Designing a minibinder against phosphoglycolate phosphatase

The target was a phosphoglycolate phosphatase from Solirubrobacterales, or possibly one domain of it. Its binding site was a stretch of helices and loops mixing hydrophobic and charged side chains.

Target sequence: MRVMTTAQATIQAVVFDWDGTLMDSKAALLASYHEATTKVLGEPFPVEPADIEQIVQLRALESFTIIARGDQEVYDRVAEAFHDAYRRNAQTTQPFPGTMEMLRALKDAGVKIGIATSKARARMDLEGVRTGINDLVDFSVTGDDVQDAKPAPEAVARAIAGLGVEPGRTLYVGDGPNDVIAGKGASAITVGVSFGFHPAEMREEHPDHVVDTPGEIVALARP

The starting design, a 92-residue minibinder: GVEKDLDEIEKEIKKGRKDLEEGKISPSFKLNLDLLEHIEKTMRYGQFKAAMVILRYVLRAKPEKKLEKHWQILPKQFDVVEKQLKKRAENN

Predicted complex (target, then binder):
Amino acid sequence: MRVMTTAQATIQAVVFDWDGTLMDSKAALLASYHEATTKVLGEPFPVEPADIEQIVQLRALESFTIIARGDQEVYDRVAEAFHDAYRRNAQTTQPFPGTMEMLRALKDAGVKIGIATSKARARMDLEGVRTGINDLVDFSVTGDDVQDAKPAPEAVARAIAGLGVEPGRTLYVGDGPNDVIAGKGASAITVGVSFGFHPAEMREEHPDHVVDTPGEIVALARP
Amino acid sequence: GVEKDLDEIEKEIKKGRKDLEEGKISPSFKLNLDLLEHIEKTMRYGQFKAAMVILRYVLRAKPEKKLEKHWQILPKQFDVVEKQLKKRAENN
């Protein structure tokens, strides 16, 4: 039996999270929560500074549930207001530096590109169409597509299956602890990005690799 | 241990969802079941920090008055979750 290392495996695909991994969207997310809660509740929903990092990990529907406190009408109004606010606030979001070059390099190398995000498709596409990322993506799984959100492996597993590749020859790249857990649960090689929203918590889950720049992902895919 | 407590919480969530489908409890209780299920799954994946944040905001924001009795249907489940989250936070 040969001992396999990641340096010897041919990588067939890289699957990415969106917010905090490809897209530097934290400020837009926080502004959209601020605007939506102000509109619906008459005041911003109070968020302790120490809790901000955890709030941005949540799927928006979980955040809306917390805000609504069981009131379906409040939930519906916040969800609508958040989407409207994000439509405006996402107009200026940018990929992290080096991201577009990394995606093009992967594409040029014949490496398939997937997305597995908790973000709703409508909100992802606001940025993905504008930035051109969607033109480089071979398959995407969004929060709309799954029953169980990350850290459950469903989104990652479905992205891998949709790309038609082997889990053990796939990098799953994310910035949070939920990404590392979901990627391991899908039997993918896990890569944490240190430049995203949750570097300390991501490291605590012991991803197979940690990278400091998007370009390092190309090196992992093409050793 | 924690896994046995989470299994009991999961059973109560399933029971609550069946009651919801059968019209035995208000449809507004769906969001409370969704929240409890999210906390349970978050704990099952070892994300106790995240679960504590969610619970902190839930406990600080009382249910809307018309929903208070529905919230009280699950007090044992929340007591179990809160106790486990506090125990894990003290050890971290």

The binder's second and third helices faced the target around D51 and I66, and reached across to D148 and I181. All structures and binding changes here were computed by a model, not measured. Each step placed mutations in the template, the best binder so far, and was judged against it.

The first step changed R to V at position 56 and K to R at position 62. R56 had formed a salt bridge with target D51, while K62 had grazed target R69. The pair was predicted to impair binding. The model could not place this binder reliably; losing the salt bridge may have contributed, but the mutations were not separated.

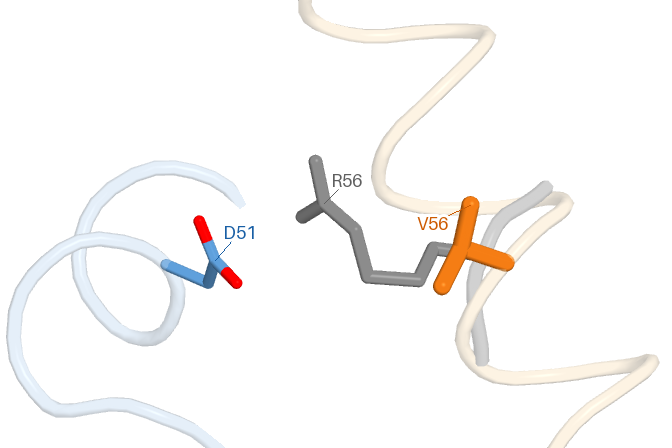
R to V at position 56 near target D51, with the old side chain gray, the new one orange and target residues blue. In every panel, a dashed line is a polar contact in that particular model; the discussion ignores those that don't recur across predictions.

Next came V to W at position 53, in the third helix, where valine had rested against target D51 and Q54. The modelled complex was tighter, and this became the template. Tryptophan kept those contacts, reached target F45, I55 and I66, and hydrogen-bonded to D51. Its large ring probably filled space that valine left empty, outweighing the hydrogen bonds lost by binder Y57.

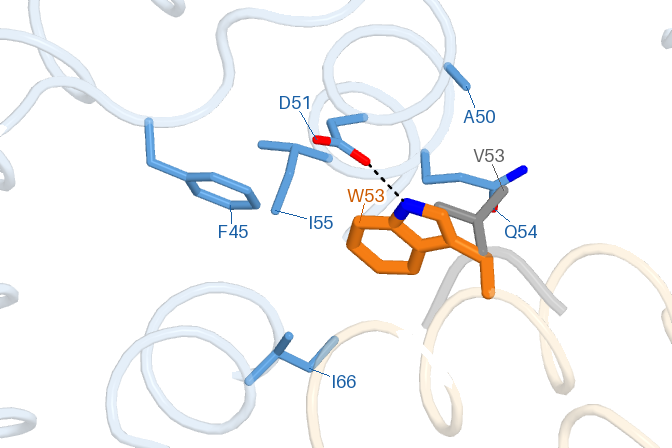
V to W at position 53, with target F45, D51, Q54, I55 and I66.

The third step combined K to E at position 15 with A to G at position 61. K15 had no stable target contact, and A61 only brushed target R69. Binding was expected to improve, so both were kept. Neither position gained a contact, and small shifts around binder L31 offered no clear explanation.

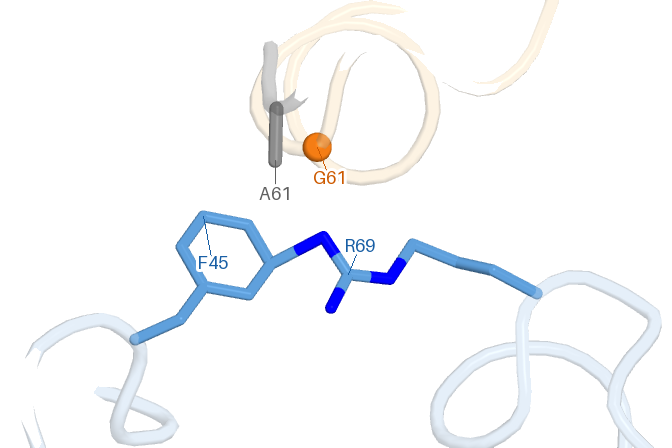
A to G at position 61, with target F45 and R69.

In the second helix, L to A at position 35 came with H to Q at position 38. L35 had lain against target T65 and I66, and H38 against target E62. The prediction was weaker binding, so the template stood. Glutamine still met E62, but alanine hardly reached T65, suggesting that lost hydrophobic packing was part of the cost.

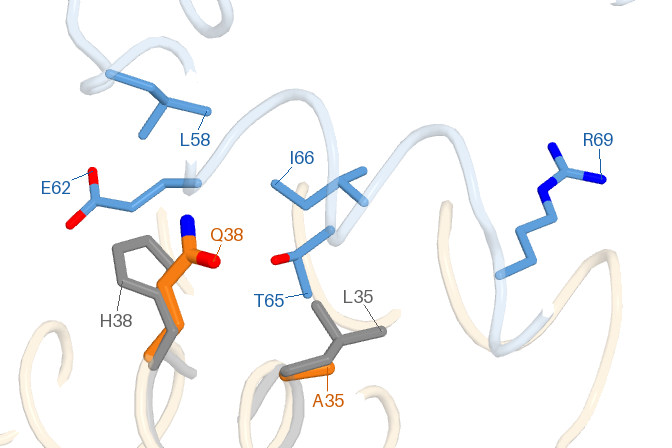
L to A at position 35 and H to Q at position 38, with target E62, T65 and I66.

The fifth step was Q to E at position 47, a loop residue that had hydrogen-bonded to target N178 and touched target I181. In the model, this greatly impaired binding and was dropped. Glutamate kept the I181 contact but lost the hydrogen bond and sat near target E205. Repulsion between the two negative charges was a likely cause.

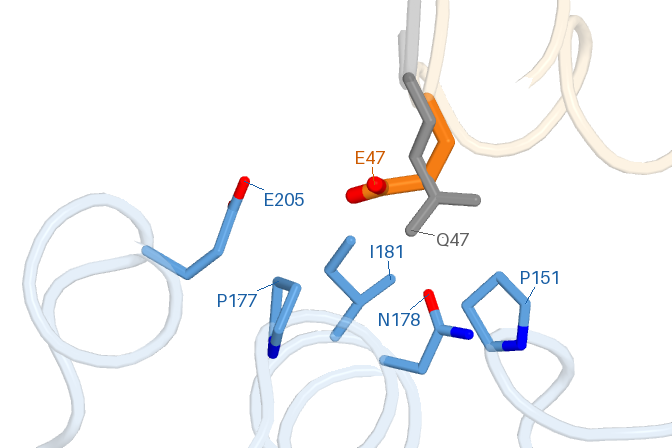
Q to E at position 47, with target N178, I181 and E205.

Then came E to D at position 3 and R to E at position 88, neither of which had touched the target consistently. The computed complex was tighter, and both mutations entered the template. The new residues also made no lasting contact, so the interface did not explain the gain.

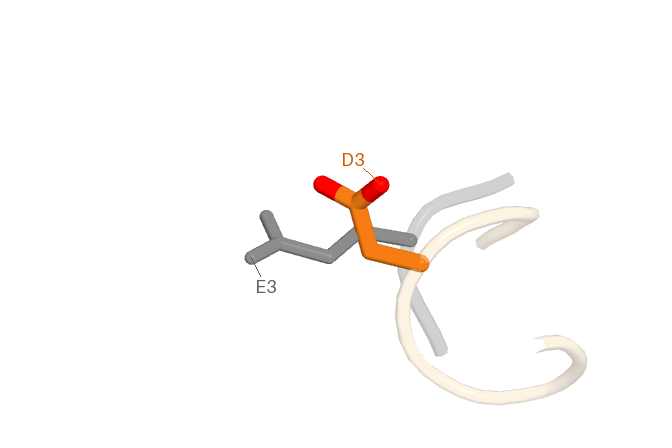
E to D at position 3, with no target residue close enough to draw.

The seventh step paired D to E at position 19 with N to Q at position 32. D19 had no persistent contact, and N32 just reached target G70. Binding was predicted to improve, and both were carried forward. Q32 lay against G70 and hydrogen-bonded to its backbone, while binder S28 gained a bond to the backbone of target Q72. Glutamine's extra length plausibly helped, though it was not tested alone.

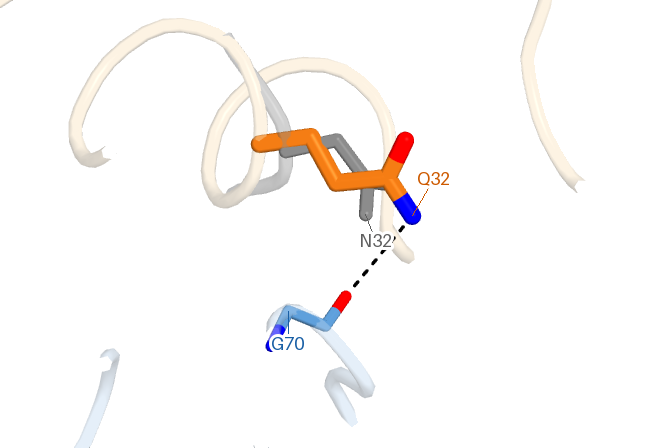
N to Q at position 32, with target G70.

K to H at position 41 altered a second-helix residue that had formed a salt bridge with target D148. The model indicated much weaker binding, and lysine stayed. Histidine touched target D148 and A152, but the salt bridge vanished, as did hydrogen bonds from binder S28, Q32 and Q47. A shorter, mostly neutral side chain probably could not replace lysine's charge.

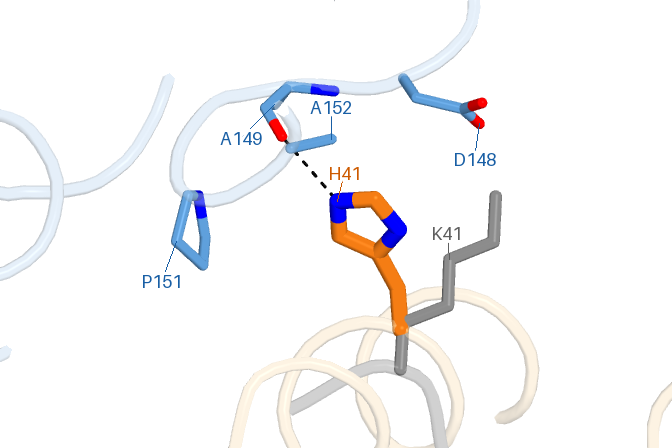
K to H at position 41, with target D148 and A152.

The ninth step made S to D at position 26 and V to A at position 81, both lacking regular target contacts. The pair was predicted to impair binding severely and was discarded. The new residues made no steady contacts either, but binder S28 and Q32 lost hydrogen bonds to the target backbone. Any effect was presumably indirect.

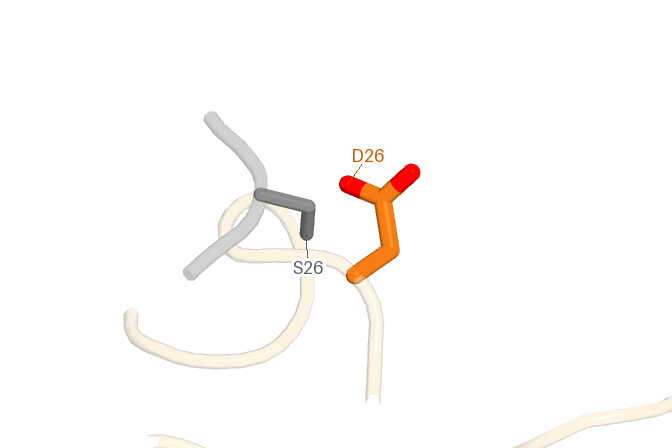
S to D at position 26, with no target residue close enough to draw.

P to E at position 27 was then combined with L to K at position 35. P27 had leaned on target Q72, and L35 on target T65. The complex was expected to be far looser, so neither was kept. No reliable binding arrangement emerged. Either losing a rigid proline or putting charge at a packing position could have been responsible.

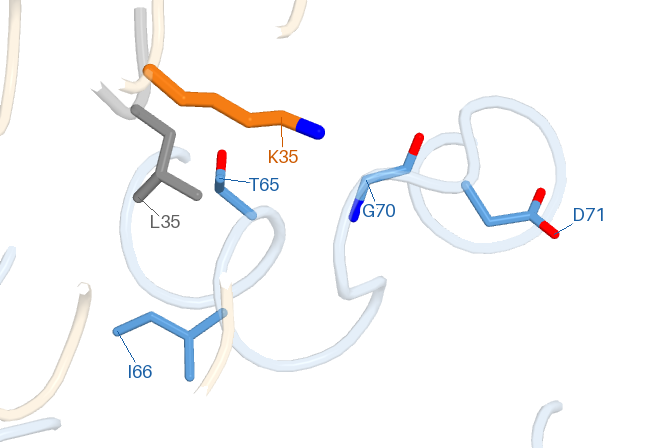
L to K at position 35, with target T65 and I66.

The eleventh step revisited Q to E at position 47, adding W to M at position 53. Q47 had bonded to target N178, and W53 had spanned the patch around target F45 and I55. Predicted binding was badly compromised, and the template remained. E47 touched target P151 instead, while methionine lost target F45, I66 and the D51 hydrogen bond. Because E47 had fared badly alone, methionine's share was uncertain.

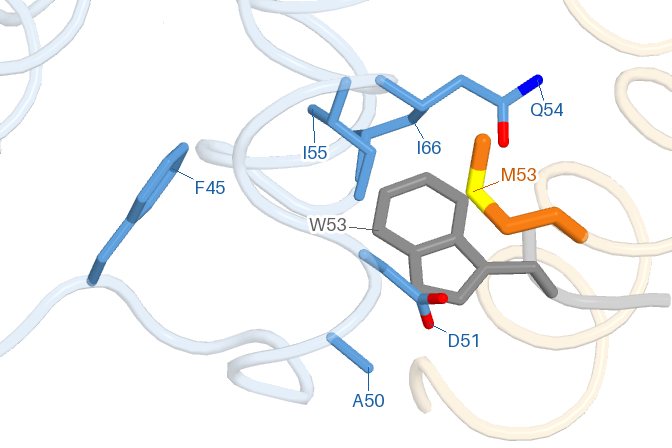
W to M at position 53, with target F45, D51, Q54, I55 and I66.

Next were L to I at position 31 and V to I at position 58. L31 had nestled among target T65, G70, D71, Q72 and Y75, while V58 skimmed target I66 and R69. The model suggested greatly weakened binding, and both were rejected. I31 kept the same neighbours and I58 grazed only R69, but binder S28 and Q32 lost hydrogen bonds to the target backbone. Altered side-chain shape may have nudged the helix.

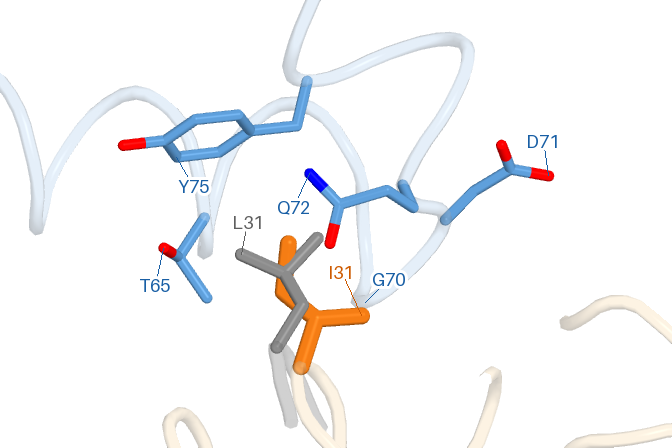
L to I at position 31, with target T65, G70, D71, Q72 and Y75.

The thirteenth step joined Y to L at position 57 with K to R at position 62. Y57 had covered target F45, I66, I67 and R69, its backbone bonding to R69; K62 had no stable contact. The pair was predicted to impair binding heavily and was set aside. Leucine retained only I66, and R62 merely brushed R69. Losing the broad ring seemed the likelier cause, although R62 had also appeared in an earlier losing pair.

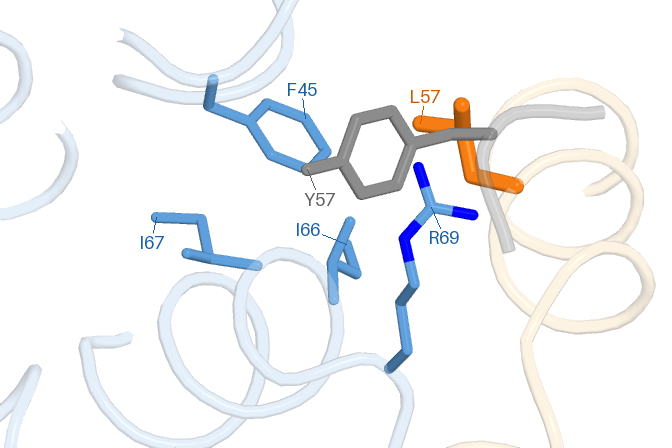
Y to L at position 57, with target F45, I66, I67 and R69.

S to N at position 28 came with Y to M at position 45. S28 had hydrogen-bonded to the backbone of target G70 and Q72, and Y45 had lain across target P151, A152 and I181. The modelled complex was much looser, leaving the template unchanged. Asparagine kept only the Q72 bond and methionine only P151, so either loss could have mattered.

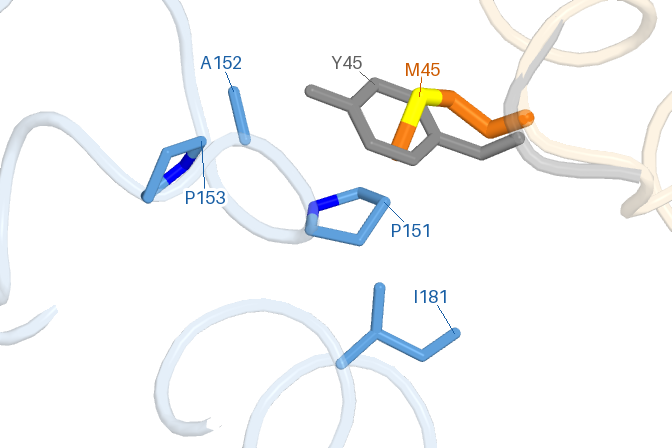
Y to M at position 45, with target P151, A152 and I181.

The fifteenth step was E to Y at position 40, a second-helix residue without lasting target contact. Binding was expected to be essentially untouched, and the template stood. Tyrosine found no partner either, which probably explained the indifference.

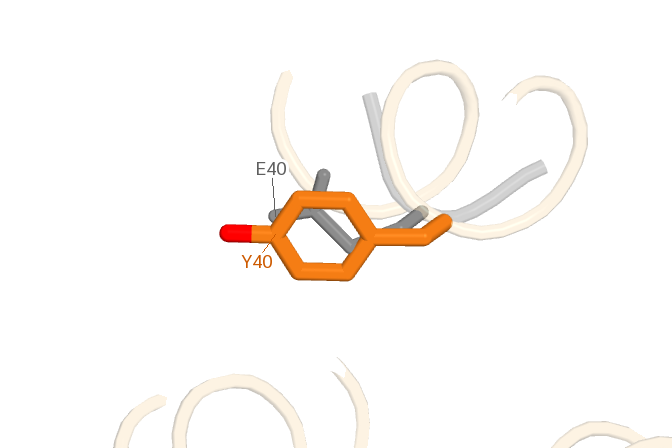
E to Y at position 40, with no target residue close enough to draw.

L to Q at position 35 was paired with Y to L at position 45. L35 had met target T65, and Y45 target P151, A152 and I181. The prediction was far weaker binding, so both were dropped. The model found no dependable placement, perhaps because two packing positions were disturbed together.

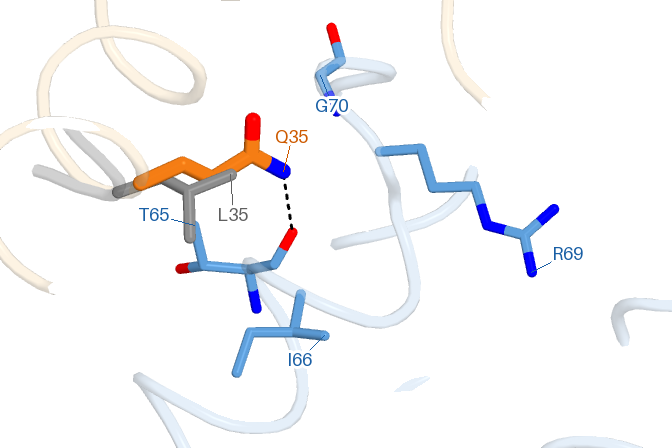
L to Q at position 35, with target T65 and I66.

The best design was therefore the template from the seventh step, carrying D3, E15, E19, Q32, W53, G61 and E88. It was predicted to bind far better than the start, with a confidently modelled interface.

Final sequence: GVDKDLDEIEKEIKEGRKELEEGKISPSFKLQLDLLEHIEKTMRYGQFKAAMWILRYVLRGKPEKKLEKHWQILPKQFDVVEKQLKKEAENN

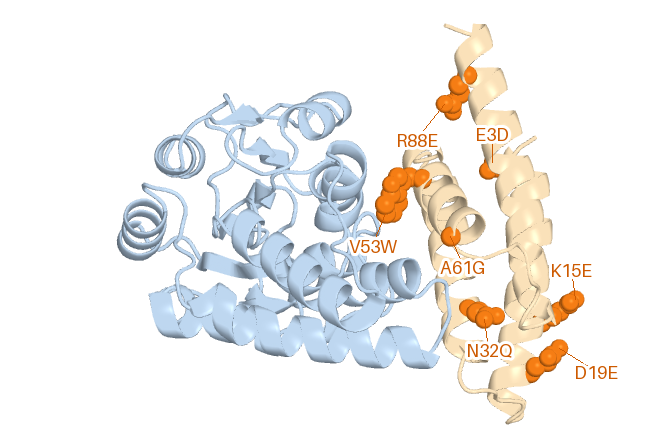
The final complex, with the target pale blue, the binder pale orange and side chains differing from the start as orange spheres.

The predictions favored three features most clearly, each tested by a single mutation: a large aromatic at binder position 53 against target F45, I55 and I66; a positive side chain at 41 facing target D148; and neutral glutamine at 47 beside target N178. Paired mutations suggested, less certainly, keeping binder Y45 and Y57 for broad packing, L31 and L35 for hydrophobic fit, and S28 and Q32 for hydrogen bonds to the target backbone around G70. The predictions argued against negative charge near target E205, shrinking the aromatics, and making position 35 small or polar.